The target is a cold-shock domain (CSD) protein from an unclassified Candidatus Bathyarchaeota archaeon. The site is a patch of aromatic side chains on its β-strands, edged by lysines and an acidic loop.

Target sequence: MKGKIAKYFSFKGYGFIDIEGSEDDIFFHSSSYPAISTPEVNTQVEFKVIETPKGKEATEITIVTTDKAEA

The starting binder is a nanobody, numbered sequentially rather than by an antibody scheme: QVQLVESGGGLVQAGGSLRLSCAASGNNSKYSDMGWYRQTPGSQRELVATILVLYGRFAGNTNYVDSVKGRFTISGDNAKNTVYLQMSSLKPEDTAVYYCNLEVFLPGGRPDYDYWGQGTQVTVSS

Backbone model:
Amino acid sequence: MKGKIAKYFSFKGYGFIDIEGSEDDIFFHSSSYPAISTPEVNTQVEFKVIETPKGKEATEITIVTTDKAEA
Amino acid sequence: QVQLVESGGGLVQAGGSLRLSCAASGNNSKYSDMGWYRQTPGSQRELVATILVLYGRFAGNTNYVDSVKGRFTISGDNAKNTVYLQMSSLKPEDTAVYYCNLEVFLPGGRPDYDYWGQGTQVTVSS
């Protein structure tokens, strides 16, 4: 699934992703974001959606980069 | 429509304890958090502690300002829609008006919006 970071609250350690092609958003915790990076608003991401008893959550988040040159 | 009812403030000696309560009603949001902010005269409101609310239930993700870590504990009671702030080892610098907050997170980059309680005074005497 693809989207972009809509909101991130660094003090609280969570944020929300705008889902591509949808008006819906999804919660993520910073622990699901790449540890070497800080979430920044408008960063393009790919992620998986898991169902929890409390609702949907984004996990396994990766930052979308430009196409790599083929070697 | 959303209402926040605070209680539990008062006067306490340094080293003492208080428990603040905030009962919420009318929150139908998908994503929100609740928490406590405090304010002294002449200053901006300072975040004290927050607890995440997902689909109307307390999720257990909590955050604290450094000055209260280890002394204050935020928790929630899903059955009563009530958030608590257990305040221990109180210091004179904890003296402030404490405000319950509900912040609603809207999708699509829309601005979040807040509901505030009327505030409860906490006074810590030396």
């Amino acid at each position: 699934m693809k989207g972009k970071i809509a909101k991130y609250f660094s003090f609280k350690g969570y944020g929300f992703i705008d889902i591509e092609g949808s008006e819906d958003d999804i919660f993520f915790h910073s622990s699901s974001y790449p540890a070497i990076s800080t979430p920044e608003v408008n960063t393009q991401v790919e992620f998986k959606v898991i169902e929890t008893p409390k609702g949907k959550e984004a996990t396994e988040i990766t930052i979308v980069t430009t196409d790599k040159a083929e070697a | 429509q959303v209402q926040l009812v605070e209680s539990g403030g008062g006067l306490v000696q340094a080293g003492g304890s208080l428990r603040l309560s905030c009962a919420a009603s009318g929150n139908n949001s998908k994503y929100s958090d609740m928490g406590w902010y405090r304010q002294t005269p002449g200053s901006q409101r300072e975040l004290v502690a927050t607890i995440l609310v997902l689909y109307g239930r307390f999720a257990g993700n909590t955050n604290y300002v450094d000055s209260v870590k280890g002394r204050f504990t935020i928790s929630g009671d899903n059955a009563k829609n009530t958030v608590y702030l257990q305040m221990s080892s109180l210091k004179p610098e904890d003296t402030a008006v404490y405000y319950c907050n509900l912040e609603v997170f809207l999708p699509g980059g829309r601005p979040d919006y807040d509901y505030w309680g009327q505030g409860t005074q906490v006074t810590v005497s030396s």

All structures and changes in binding here are computed, not measured. Mutations are always in the binder.

## Trial 1: M34I+E103Y

M34 in CDR1 has no steady target contact, while E103 in CDR3 forms a salt bridge with target K12. The pair gives a predicted loss and is dropped. No reliable pose emerges, so the cause is unclear.

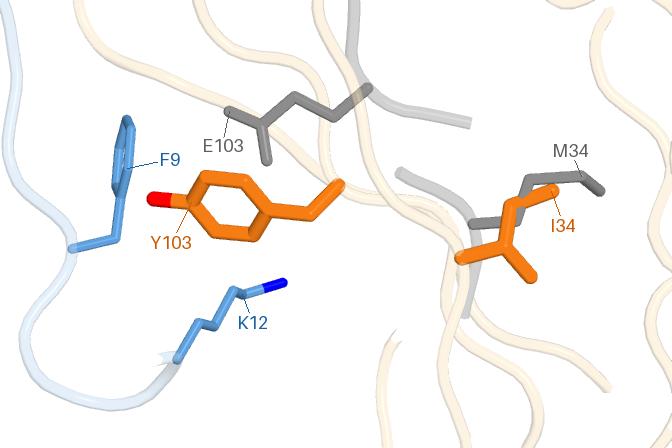
M34I+E103Y near target F9 and K12, with old side chains gray, new ones orange and target residues blue. The close-ups each come from a single predicted structure, whose polar contacts are dashed; the text counts only contacts that most of the models share.

## Trial 2: L54N+P107T+D112E

L54 in CDR2 rests on target F27. In CDR3, P107 touches target D25 and D112 pairs with target K7. Predicted affinity falls sharply, and the starting design stays. The pose is uncertain, though a polar asparagine may be a poor partner for an aromatic ring.

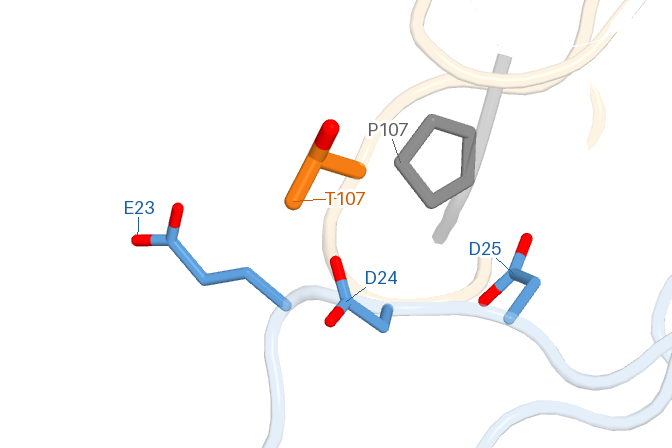
P107T beside target E23, D24 and D25.

## Trial 3: K30N+Y31V+D33Q

In CDR1, K30 pairs with target D24 and hydrogen-bonds to the target D25 backbone. Y31 lies against target F16, D25 and F27, and D33 engages target K12 and Y14. The variant scores far below the start in predicted binding. There is no trustworthy pose, but removing two charges and a ring together plausibly costs too much.

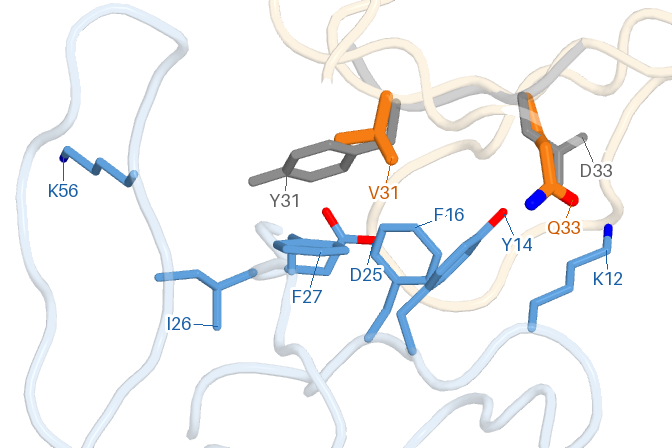
Y31V+D33Q laid onto the earlier design's pose, with target K12, Y14, F16, D25 and F27.

## Trial 4: P107K+D112N

P107 sits against target D25, and D112 forms a salt bridge with target K7. A predicted gain makes this variant the current lead. K107 forms salt bridges with target D18 and D25, hydrogen-bonds to the target S22 backbone and touches target E23. N112 still contacts target K7, without the charge pair. A positive charge in this acidic corner likely helps, though the mutations are not separated here.

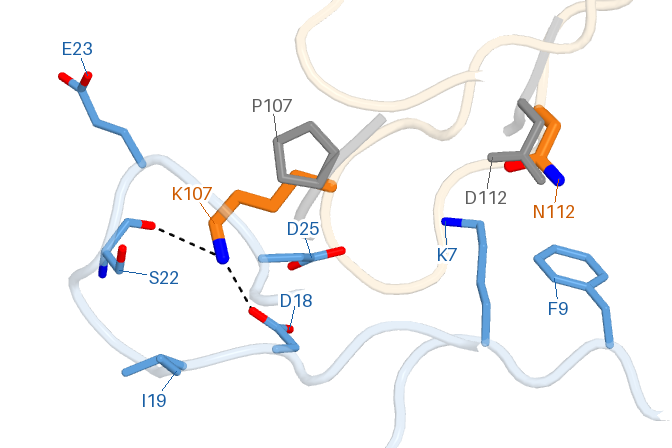
P107K+D112N with target K7, D18, S22, E23 and D25.

## Trial 5: Y31H+L106R+D114H

Y31 now touches target F16 and D25, bonding to the latter's backbone. In CDR3, the L106 backbone bonds to target K7, and D114 has no steady contact. Predicted affinity rises substantially, and all three are carried forward. H31 keeps the target F16 contact and the backbone bond, R106 keeps its own bond, and H114 stays uninvolved. Binder L54 also reaches target F16. These small shifts neither explain the size of the gain nor single out a mutation.

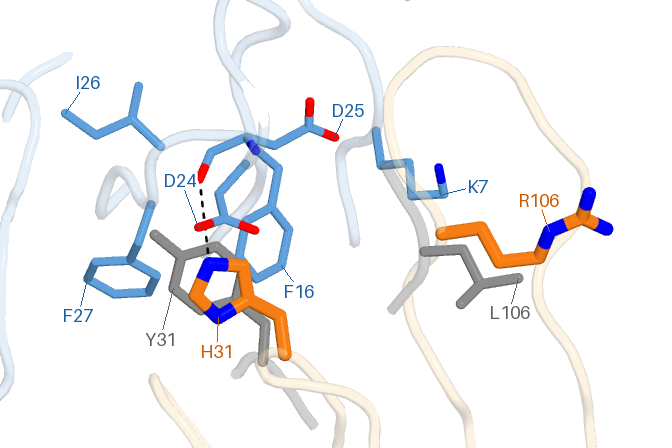
Y31H+L106R with target K7, F16, D25 and F27.

## Trial 6: E103R+R106A+N112D

E103 pairs with target K12, the R106 backbone bonds to target K7, and N112 leans on that same lysine. Predicted binding is about level, so the current lead stays. R103 touches target F9 but brings a like charge near target K12. A106 keeps the backbone bond, and D112 restores the salt bridge to target K7. The effects may cancel, or each may be small.

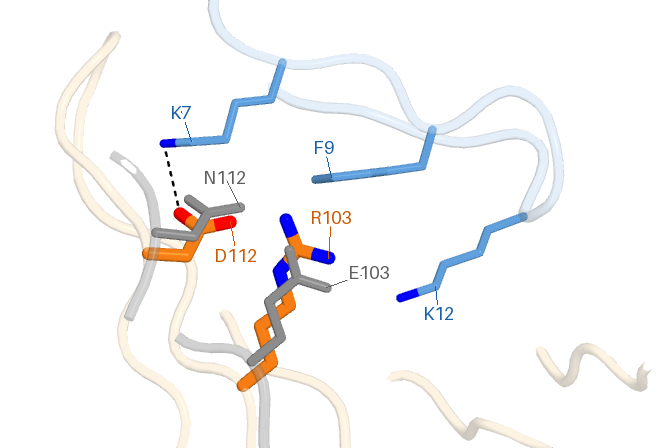
E103R+N112D with target K7, F9 and K12.

## Trial 7: H31Y+F105R+K107I

H31 contacts target F16 and D25, F105 in CDR3 nestles among target F9, Y14 and F16, and K107 pairs with target D18 and D25. The result is a large predicted loss, with no dependable pose. Giving up both an aromatic contact and the salt bridges is a likely cause.

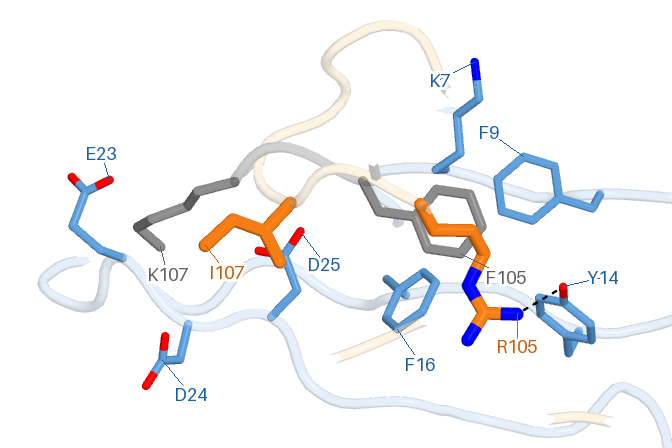
F105R+K107I with target F9, Y14, F16 and D25.

## Trial 8: K107L

Besides its salt bridges to target D18 and D25, K107 bonds to the backbone of target I19 and S22. With leucine, predicted affinity drops steeply. L107 only rests against target D25, and binder H31 and G108 lose hydrogen bonds to that residue. New target D25 contacts from binder K30 and H31 apparently cannot replace the lysine's polar network.

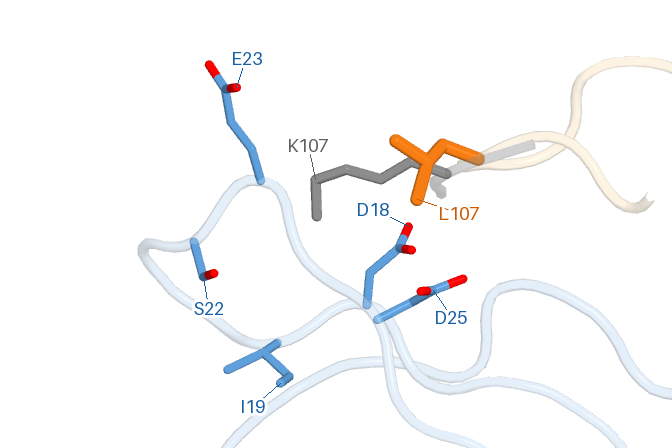
K107L with target D18, I19, S22, E23 and D25.

## Trial 9: K107R

Arginine keeps the charge with which K107 engages target D18 and D25. This variant scores far below the current lead in predicted binding. R107 bonds to the backbone of target S22 and E23 but forms neither salt bridge. Charge alone seems insufficient: lysine's compact tip probably fits where the broad guanidinium group does not.

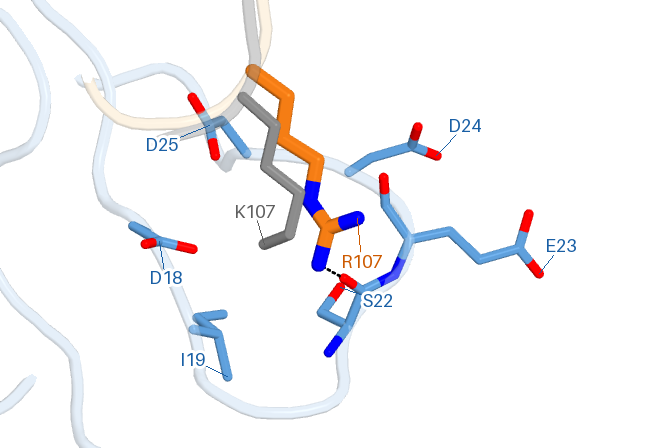
K107R with target D18, S22, E23 and D25.

## Trial 10: L54W+A59Q

In CDR2, L54 spans target F16 and F27, while A59 touches target K54 and bonds to it through the backbone. A large predicted loss follows. W54 trades target F16 for target K54, Q59 lacks the backbone bond, and binder H31 and N61 lose hydrogen bonds to the target. The added bulk may displace the loops.

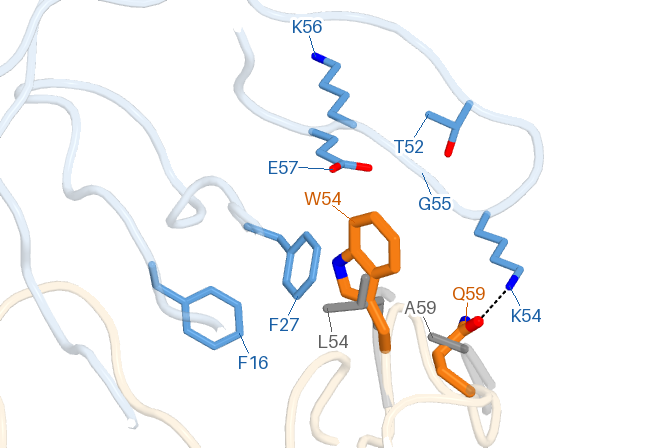
L54W+A59Q with target F16, F27 and K54.

## Trial 11: L54V+Y55Q

L54 covers target F16 and F27, and its neighbor Y55 lies over target G55. Predicted affinity falls a long way. V54 leaves both rings and only grazes target K54, while Q55 makes no lasting contact. Valine is probably too short, though losing the tyrosine may matter too.

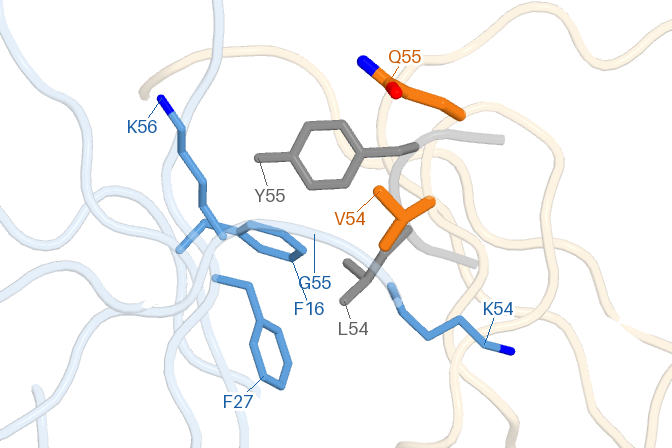
L54V+Y55Q with target F16, F27, K54 and G55.

## Trial 12: E103L

This mutation removes the glutamate that pairs with target K12. It brings a predicted gain and becomes the current lead. L103 merely brushes target K12, so contacts do not explain the result. Binder D33 already pairs with that lysine, and a second acid may not repay the cost of shedding its water.

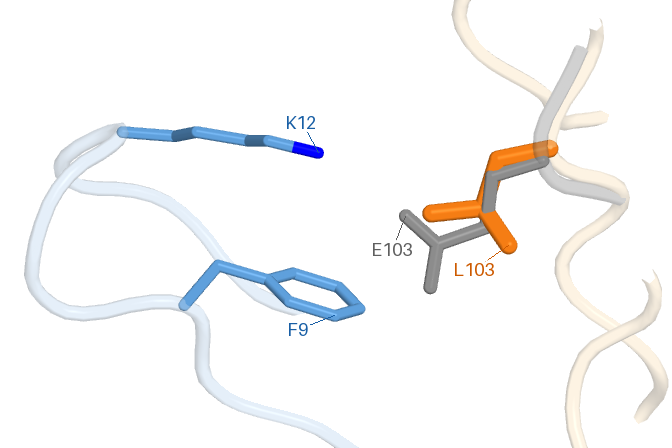
E103L with target F9 and K12.

## Trial 13: R57N

R57 in CDR2 makes only glancing contact with target P53. Predicted affinity is essentially unchanged, and the mutation is not kept. N57 has no steady contact, suggesting that this edge position contributes little.

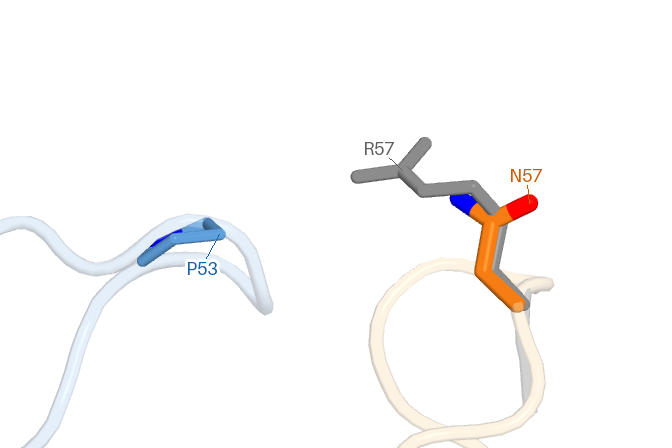
R57N beside target P53.

## Trial 14: L52Y+F105A+R106Y

L52 in CDR2 sits against target Y14 and F27, F105 meets target F9, Y14 and F16, and the R106 backbone bonds to target K7. The variant scores well below the current lead, a large predicted loss with no credible pose. Alanine may leave a gap over the aromatic patch and tyrosine may crowd it, but neither effect is isolated.

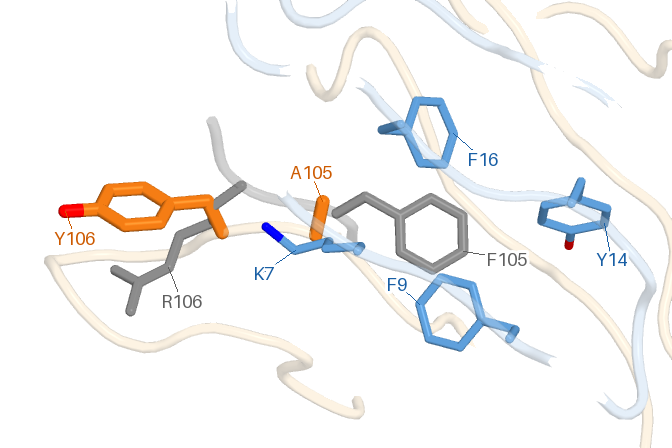
F105A+R106Y laid onto the earlier design's pose, with target K7, F9, Y14 and F16.

## Trial 15: D33E+G108Q

D33 engages target K12 and Y14, and G108 in CDR3 makes backbone bonds to target K7 and D25. Predicted affinity falls heavily. E33 keeps both partners, but Q108 loses its backbone bonds and reaches target N42 instead. Binder L47 and N63 also leave target F11. A side chain at 108 may distort the loop, though the longer E33 could contribute.

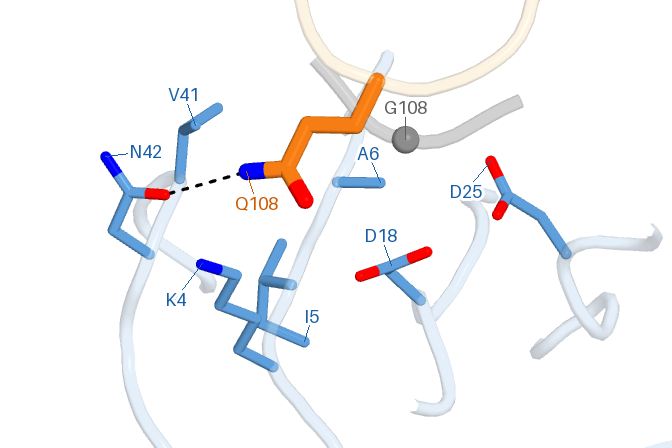
G108Q with target A6, D18, D25 and N42.

## Trial 16: H31I+G108R+N112D

H31 contacts target F16 and D25, G108 bonds to target K7 and D25, and N112 touches target K7. The predicted loss is large, and the pose cannot be trusted. Replacing the glycine is again a suspect, as is removing the ring at 31.

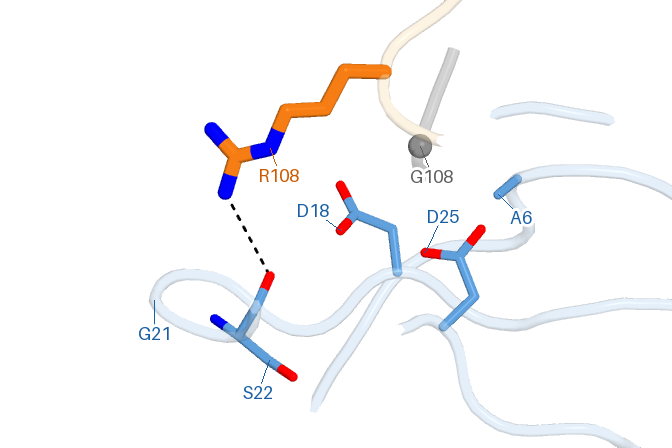
G108R with target A6, D18, S22 and D25.

## Trial 17: D33S

D33 has a salt bridge to target K12 and a hydrogen bond to target Y14. Predicted binding holds about steady, and the current lead stays. S33 hydrogen-bonds to target K12, so a small polar group seems to suffice.

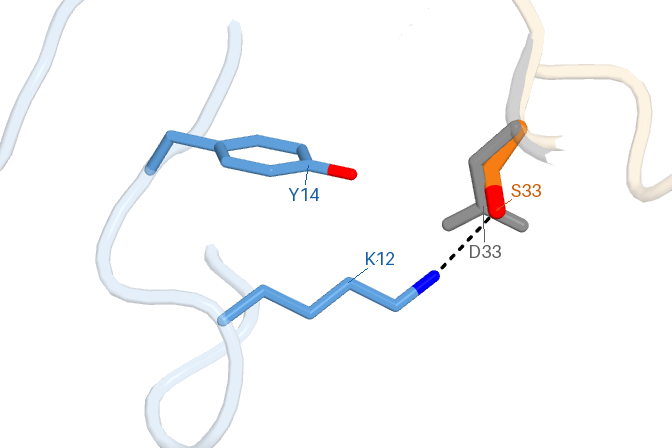
D33S with target K12 and Y14.

## Trial 18: L52I+R106W

L52 rests on target Y14 and F27, and the R106 backbone bonds to target K7. Together the mutations give a large predicted loss. Both new residues keep those contacts, but binder H31 loses its bond to target D25, L54 leaves target F16, and N63 leaves target F11. The branched isoleucine or the bulky tryptophan may shift the whole fit.

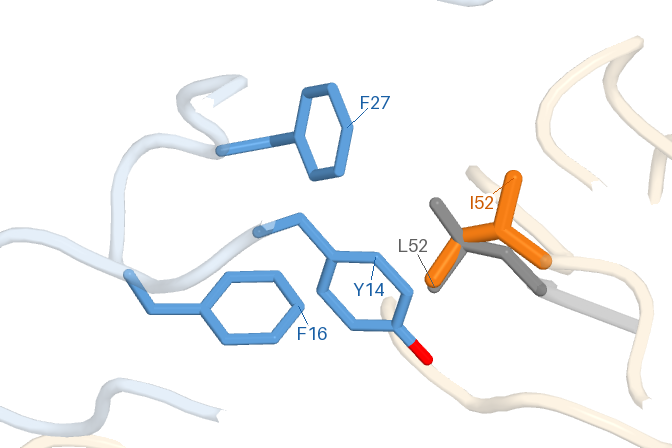
L52I with target Y14, F16 and F27.

## The best design

The best design comes from trial 12 and carries Y31H+E103L+L106R+P107K+D112N+D114H. Its predicted binding is far above the start's, and its modelled interface is confident.

Final sequence: QVQLVESGGGLVQAGGSLRLSCAASGNNSKHSDMGWYRQTPGSQRELVATILVLYGRFAGNTNYVDSVKGRFTISGDNAKNTVYLQMSSLKPEDTAVYYCNLLVFRKGGRPNYHYWGQGTQVTVSS

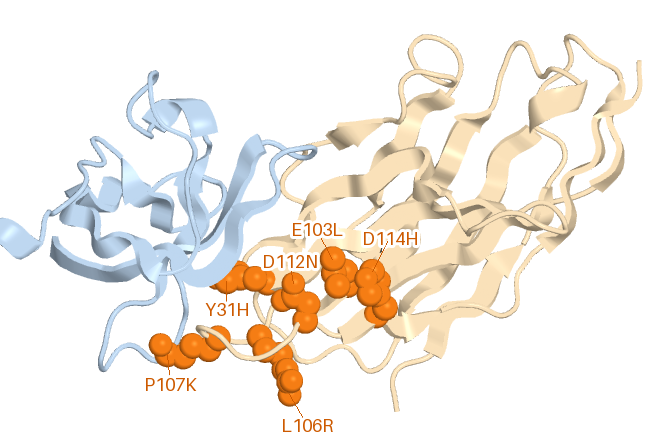
The whole final complex, with the target pale blue, the binder pale orange and side chains that differ from the start as orange spheres.

## What this target wants

The predictions favor hydrophobic cover over target F9, Y14, F16 and F27, supplied by binder F105, L52 and L54, with H31 alongside. Every variant replacing F105, L52 or L54 loses predicted affinity, although always with other mutations present. Binder L47 and N63 cover target F11.

The clearest preference is lysine at binder position 107, facing target D18 and D25; neither leucine nor arginine substitutes. Binder K30 adds a salt bridge to target D24. The backbone of binder residues 106, 108 and 110 holds target K7, and glycine appears the safest choice at 108.

Acidic partners for the target's lysines look optional: binder position 33 accepts serine, 103 favors leucine over glutamate, and 112 works as asparagine. The predictions argue against resizing the hydrophobic core, adding bulk at 108, or assuming that any positive residue will suit the acidic corner.